# Substitutions in a minibinder against DNA-deoxyinosine glycosylase

The binder covered a surface made mostly of loops on the DNA-deoxyinosine glycosylase from Erysipelotrichaceae. One loop offered small serine and alanine side chains, a neighbouring loop offered a threonine, and several arginines added positive charge.

Target sequence: MVHKQEKVTHPFPPLCDSESRVLILGSFPSAVSREQGFYYANRTNRFWPVLSEVFEEEITDRAEFCHRHHLALWDVIASCTISGSSDASIHDAVPNPIADLVKDLPVKKIFTTGKLAYRLYERYIDCGIEVIGLPSTSSANARMSLEDLVSEYRKIRIYAEQKN

Starting binder, 85 residues: MISEEEAKEVYLNYFKTSPELSSYELEGDKLKVQKEPDSYLVRGLISKDGDRFVLVVMVDKKTGKVIDHEVDGSENVEDVEEAIQ

This is the structural model for those sequences.
């Protein structure tokens, strides 16, 4: 009929617990991640291989791994509109309530994955915690090898292991 | 173990035969291969309805099988364009 626009909503909760020290934010979950119901689910995405190298261990249960290392996962956007046949666009963005989440958690540092997540965070979020932008782990990111990503993502472990 | 040139051939054949990609057009056959521990990441440019995208095809180094693919929006196009030149 007419040009289709679809409102999409983040379909799964943040991954966190009362001991979370680091919050890692993407922009909005991919279609594959939404379909599979978990973060960075695309088989091409290097997020989990990168964290495996950073923490020097094999990851067999992603949620358990994050809880054990005090990592929280969410995304900046709670809902948005995707229009047309392109998955590249985000319109009418409504942010997740990041400030509300972190006030109840011992989160000391926030990281964004990719430039879009960083820009969206700066536009919508002000929660008094320093944010550090990390490069995208998408396999489309031609600027970064797996080794380059590991080097950048090592910062996560530093703050995750700080007990203060 | 397959070569980088064989991985490029796998990318091109995958694009040609995959129903999920049938609505896209290739922007030539310029490709860049990035080596990973167990795979090749083969990157190229494709287009649809005047928009440009990155196609990544992940190829198993030992078998030459496609593990998966990703079509990414225009934000990475410039970096890939530079890499494939």
């Amino acid at each position: 009929m007419v040009h289709k626009q679809e409102k999409v909503t983040h379909p799964f909760p943040p991954l966190c617990d009362s001991e979370s020290r680091v919050l890692i934010l993407g922009s909005f979950p991919s279609a594959v991640s939404r379909e599979q119901g978990f973060y960075y689910a695309n088989r091409t995405n290097r997020f989990w291989p990168v964290l495996s190298e950073v923490f020097e261990e094999e990851i067999t249960d992603r949620a358990e791994f994050c809880h054990r290392h005090h990592l929280a996962l969410w995304d900046v956007i709670a809902s948005c509109t995707i229009s047309g046949s392109s998955d590249a666009s985000i319109h009418d963005a409504v942010p997740n309530p990041i400030a509300d989440l972190v006030k109840d958690l011992p989160v000391k540092k926030i990281f964004t994955t990719g430039k879009l997540a960083y820009r969206l965070y700066e536009r919508y979020i002000d929660c008094g915690i320093e944010v550090i932008g990390l490069p995208s782990t998408s396999s489309a990111n031609a600027r970064m090898s797996l080794e380059d990503l590991v080097s950048e993502y090592r910062k996560i472990r530093i703050y995750a292991e700080q007990k203060n | 173990m397959i070569s980088e040139e064989e991985a490029k051939e796998v990318y091109l054949n995958y694009f040609k035969t995959s129903p999920e990609l049938s609505s896209y057009e290739l922007e030539g056959d310029k490709l860049k291969v990035q080596k990973e521990p167990d795979s090749y990441l083969v990157r190229g440019l494709i287009s649809k309805d005047g928009d440009r995208f990155v196609l990544v095809v992940m190829v198993d180094k030992k078998t030459g099988k496609v593990i998966d693919h990703e079509v990414d929006g225009s934000e990475n196009v410039e970096d890939v364009e530079e890499a494939i030149q």

Initially, binder Leu41, Val54 and Val56 lay over the target's Ser139–Ala140 segment, while binder Glu36, Glu75 and Asp79 formed salt bridges with target Arg46, Arg119 and Arg143, respectively. All structures and effects on binding came from computation, not experiment. Each variant was made from the working design, meaning the best one up to that point.

(1) E36N: predicted binding deteriorated versus the starting design, which was retained. Binder Glu36 had paired with target Arg46, whereas the shorter, neutral asparagine found no stable partner. The missing charge pair may have contributed, though binder Glu70 also lost its hydrogen bond to target Ser139.

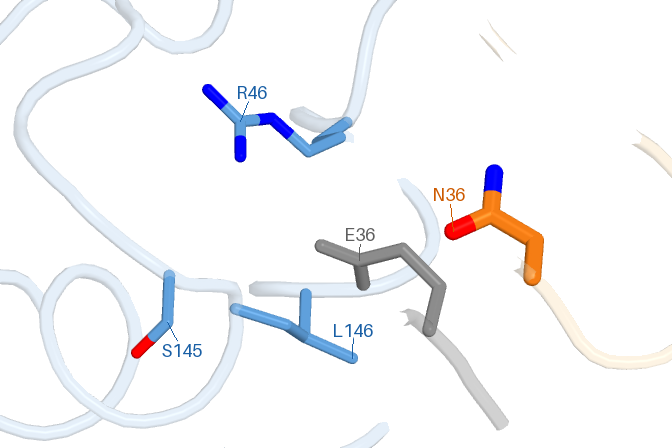
E36N is shown near target Arg46, Ser145 and Leu146, with the old side chain gray, the new one orange and target residues blue. Each close-up shows one of several predicted models, with close polar atoms joined by dashes; a bond that most other predictions lack is treated as absent in the text.

(2) With V56Q+D79S+V80W in place, the binder was predicted to fall far short of the working design. Val56 had rested against target Ser139 and Ala140, Asp79 had paired with target Arg143, and Val80 had only grazed the surface. No reliable pose emerged. Placing a polar group in a packed site, removing a charge and adding bulk were all possible causes.

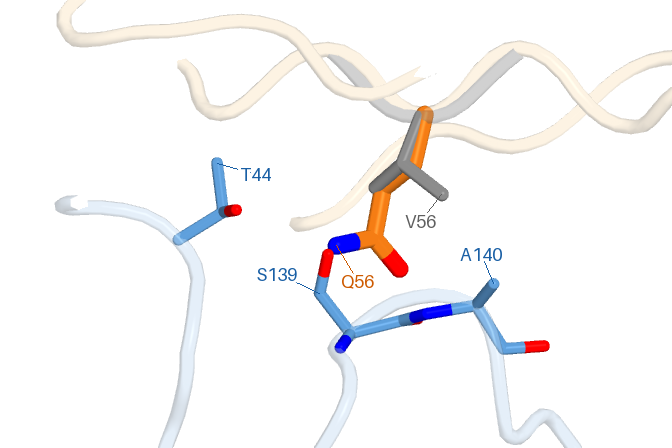
V56Q is overlaid on the earlier design's pose, beside target Thr44, Ser139 and Ala140.

(3) The E36Q+R43E+K48L variant was modelled as a much weaker binder than the working design. Binder Arg43, despite lying near the like-charged target Arg46, had hydrogen-bonded to the backbone of target Ser139 and Asn141. Binder Lys48 had no lasting contact. Glutamate at 43 might seem a better neighbour for an arginine, but in this combination, which also neutralized Glu36, the complex could not be placed with confidence.

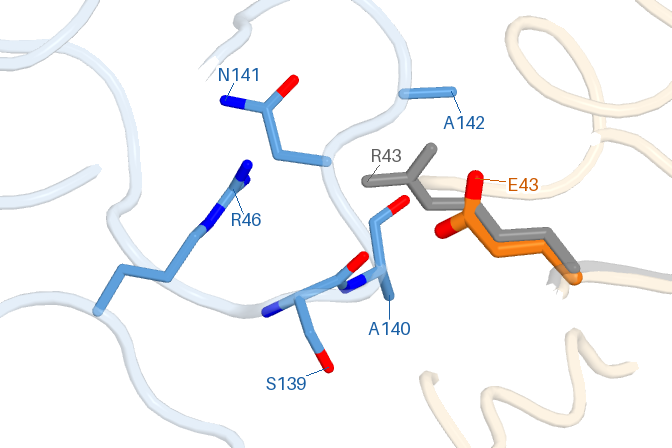
R43E is superimposed on the earlier pose, with target Arg46 and Ser139 through Ala142.

(4) V56I+S74V+N76D: computed binding dropped sharply relative to the working design. Binder Val56 and Asn76 had both touched target Ala140, while Ser74 had only skimmed target Ala88. Extra bulk or charge beside the small alanine may have been unfavorable, but the new pose was too uncertain to tell.

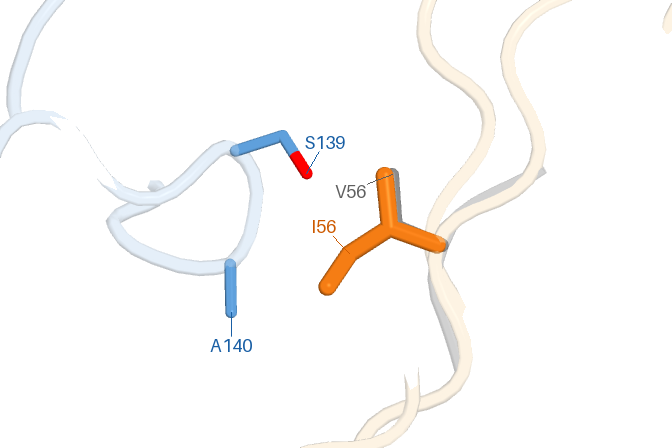
V56I is laid onto the earlier pose next to target Ser139 and Ala140.

(5) With Q34M+L41Y+N76F in place, the binder was predicted to outbind the working design, and all three substitutions were carried forward. Met34 settled against target Ala142, Met144 and Ser145, which glutamine had scarcely reached. Tyr41 kept leucine's contacts with target Arg46 and Ser139 and added Thr44. Phe76 extended beyond target Ala140 to Ser136, Ser138 and Asn141. Meanwhile, binder Glu36 traded its salt bridge for packing and a backbone hydrogen bond at target Leu146. Broader coverage of the loops probably helped, although no substitution was tested alone.

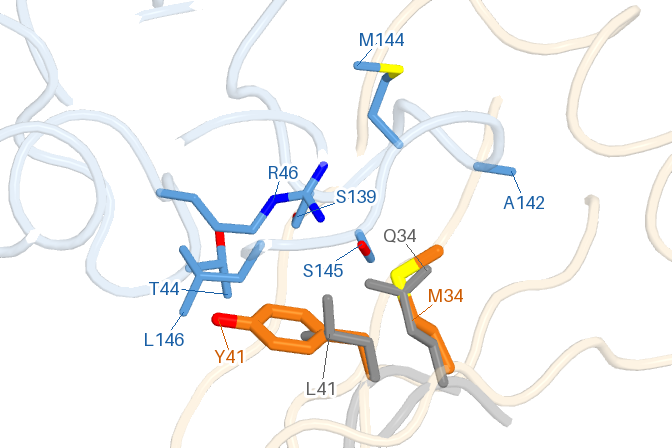
Q34M and L41Y are shown among target Thr44, Arg46, Ser139, Ala142, Met144 and Ser145.

(6) The A83M variant was a stronger predicted binder than the working design and replaced it. Ala83, in the binder's second helix, had hardly touched target Ala142. Methionine lay against both Ala142 and Arg143, suggesting that its long, flexible side chain filled space that alanine had left open.

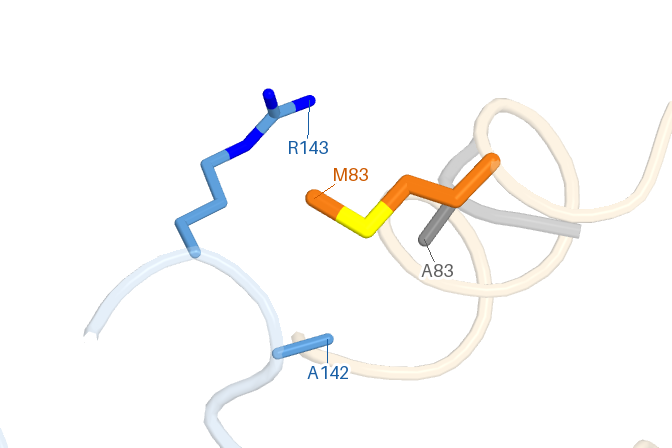
A83M is shown with target Ala142 and Arg143.

(7) D72P: modelled binding deteriorated greatly versus the working design. Asp72, on the binder's fourth strand, had hydrogen-bonded to target Ser138 and touched Ala140. Proline kept only the Ala140 contact. The lost hydrogen bond was a likely cause, though proline also lacks a backbone amide hydrogen and may have disturbed the strand.

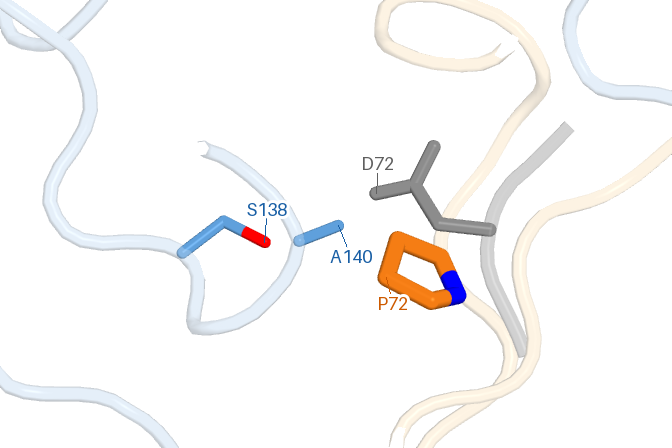
D72P is shown beside target Ser138 and Ala140.

(8) Carrying E36L+R43E+D51S, the binder was expected to underperform the working design by a wide margin. Binder Glu36 and Arg43 had hydrogen-bonded to the target backbone at Leu146 and Ser139, respectively, and Asp51 had bonded to target His3. No trustworthy arrangement showed what replaced these interactions. Glutamate at 43 again accompanied a large decline, but again alongside a change at 36.

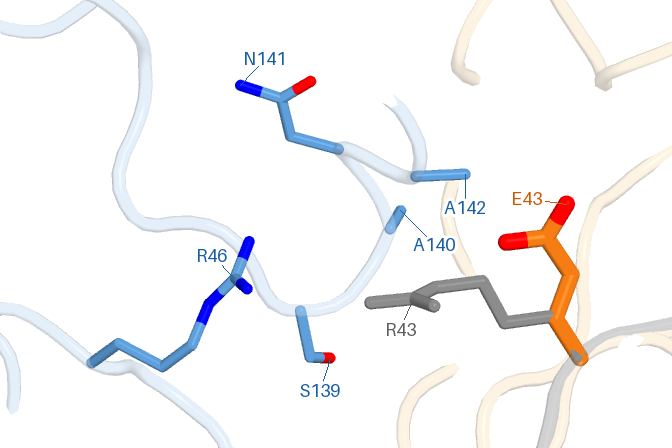
R43E is placed on the earlier pose near target Arg46, Ser139 and Ala142.

(9) The E36V+D72F+S74W variant was computed to bind far more weakly than the working design. It removed the carboxylates that had bonded to target Leu146 and Ser138 and put a large ring at a loop position near target Ala88. The pose was unreliable, so lost hydrogen bonds and crowding remained conjectures.

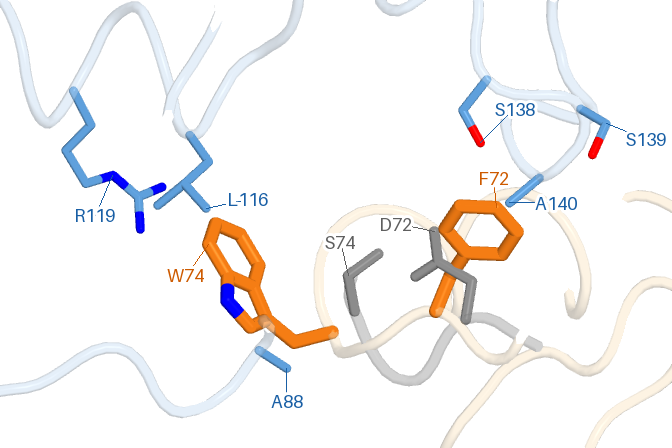
D72F and S74W are shown with target Ala88, Leu116, Arg119 and Ser138 through Ala140.

(10) M34F+S74V+F76V: predicted binding fell far below that of the working design. Binder Met34 had covered target Ala142, Met144 and Ser145, and Phe76 had covered target Ser136, Ala140 and Asn141; Ser74 had been marginal. Valine may have been too small at 76, or a rigid ring awkward at 34, but there was no dependable model to distinguish these.

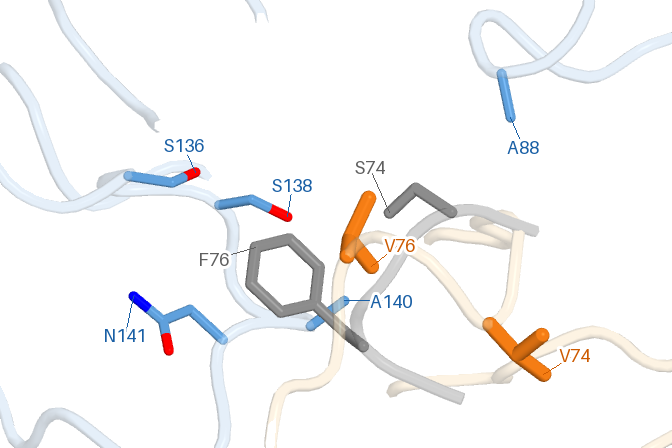
F76V and S74V are overlaid on the earlier pose, near target Ala88, Ser136, Ala140 and Asn141.

(11) With P37A+Y41R+E82K in place, the binder was predicted to underperform the working design. Arg41 kept tyrosine's hydrogen bond to the backbone of target Thr44 and gained one to Ser139, but it no longer packed against either and brought positive charge near target Arg46. Lys82 gave up the salt bridge to target Arg143, and binder positions 36 and 37 lost touch with target Leu146. Adding positive charge opposite arginines plausibly contributed.

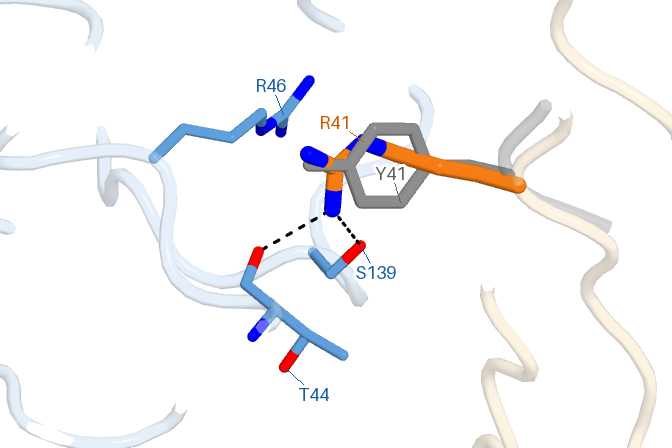
Y41R is shown against target Thr44, Arg46 and Ser139.

(12) The E70D+D72A+D79K variant was a weaker predicted binder than the working design. Asp70 touched target Asn42 in place of glutamate's hydrogen bonds to Thr44 and Ser139. Ala72 lost the bond to target Ser138, and Lys79 turned a salt bridge with target Arg143 into a meeting of like charges. The changes at 72 and 79 offered reasonable explanations, though neither was isolated.

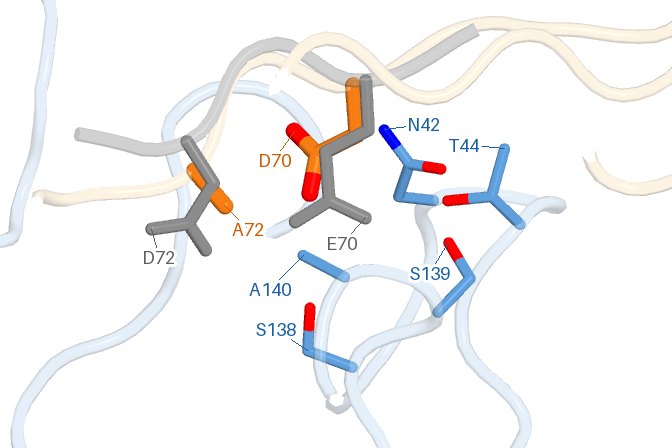
E70D and D72A are shown with target Asn42, Thr44 and Ser138 through Ala140.

(13) R43L+D72L+F76D: computed binding worsened greatly against the working design, and the pose shifted. Binder Leu43 touched target Ala140 and Ala142, while Leu72 kept Ala140 but lost the Ser138 hydrogen bond. Asp76 picked up a bond to that serine, yet gave up phenylalanine's contacts with target Ser136 and Asn141. The relocated bond apparently could not offset the other changes.

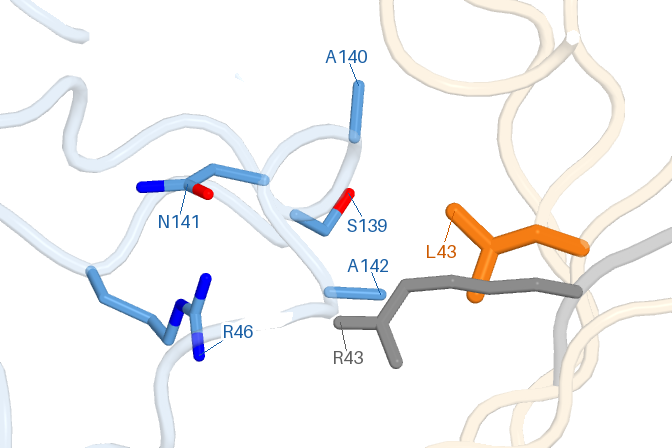
R43L is shown near target Arg46 and Ser139 through Ala142.

(14) With D68W+E75Y+F76T, the binder was expected to bind much less well than the working design. Binder Asp68 had leaned on target Arg43, and Glu75 had only brushed target Lys115, Leu116 and Arg119. The new contacts could not be established. As in variants 10 and 13, a smaller replacement for Phe76 accompanied a large decline, suggesting that the ring mattered.

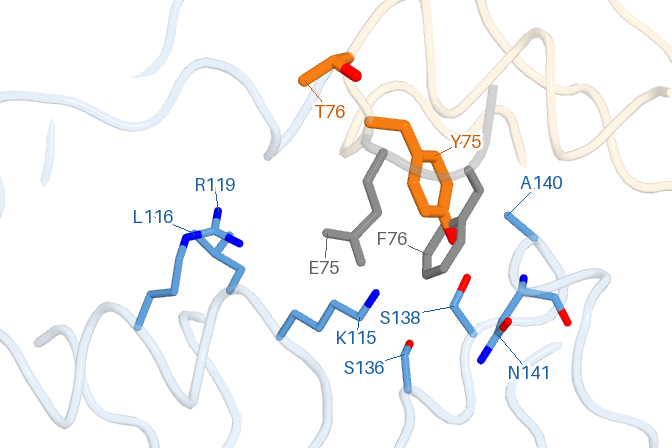
F76T and E75Y are laid onto the earlier pose, with target Lys115, Leu116, Arg119, Ser136, Ala140 and Asn141.

(15) The Y41S+D68Y+E75Q variant was modelled as far weaker than the working design, with no convincing placement on the target. Serine was probably too short to span target Thr44, Arg46 and Ser139 as Tyr41 had. However, this variant shared with the previous one an aromatic residue at 68 and the loss of charge at 75, so the cause stayed open.

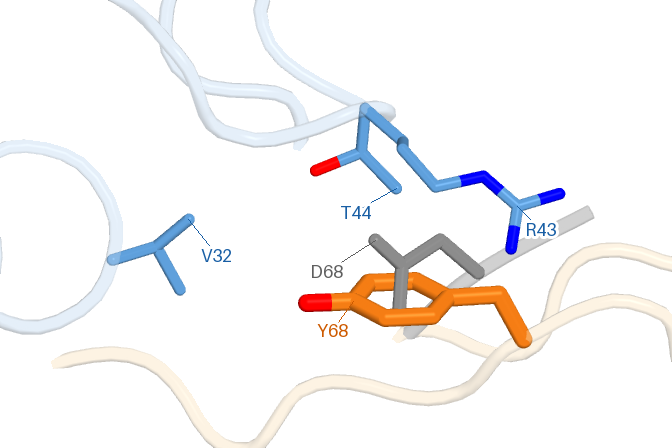
D68Y is shown beside target Val32, Arg43 and Thr44.

(16) With R43L+E70T+G73N in place, the binder was predicted to outbind the working design, and the substitutions were kept. Binder Leu43 rested on target Ala140, giving up a backbone hydrogen bond to Ser139 but removing a positive charge near target Arg46. Asn73 reached target Ser86. Thr70 lost glutamate's hydrogen bonds, while binder Asp68 and His69 gained backbone-mediated bonds to target Arg43 and Asn42, respectively. Reduced repulsion and the new contacts may have outweighed the losses, which included some Met34 packing and the Tyr41 hydrogen bond. Leu43 had also appeared in variant 13 and could not be credited alone.

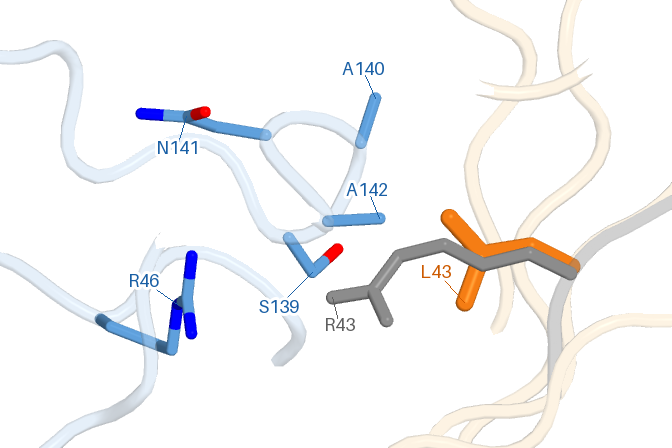
R43L is shown with target Arg46, Ser139, Ala140 and Ala142.

Variant 16 was the best design overall, carrying Q34M+L41Y+R43L+E70T+G73N+N76F+A83M. Its interface was modelled confidently, and its predicted binding was far better than that of the starting design.

Final sequence: MISEEEAKEVYLNYFKTSPELSSYELEGDKLKVMKEPDSYYVLGLISKDGDRFVLVVMVDKKTGKVIDHTVDNSEFVEDVEEMIQ

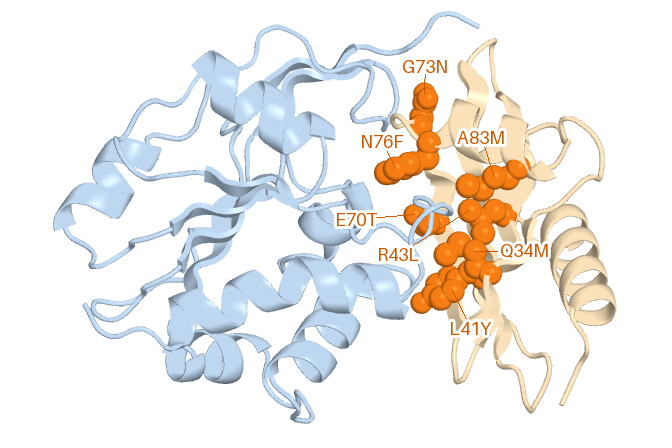
The whole final complex is shown with the target pale blue, the binder pale orange and side chains that differ from the start as orange spheres.

The predictions favored broad hydrophobic and aromatic coverage of the target loop from Ser136 to Arg143. On the binder, this meant aromatic rings at 41 and 76, methionines at 34 and 83 against target Ala142, and aliphatic side chains at 43, 54 and 56 around target Ala140. Among the gains, only Met83 was established by a single substitution. The preferred designs also kept acidic side chains where the target offered partners: Asp72 for Ser138, Glu36 for Arg46 or the Leu146 backbone, and Asp79 and Glu82 for Arg143. Binder Glu70 was dispensable in the final combination. The predictions disfavored proline at 72 and asparagine at 36 individually, as well as combinations that shrank the side chains at 41 or 76, put glutamate at 43 or an aromatic ring at 68, or set new positive charges opposite the target's arginines.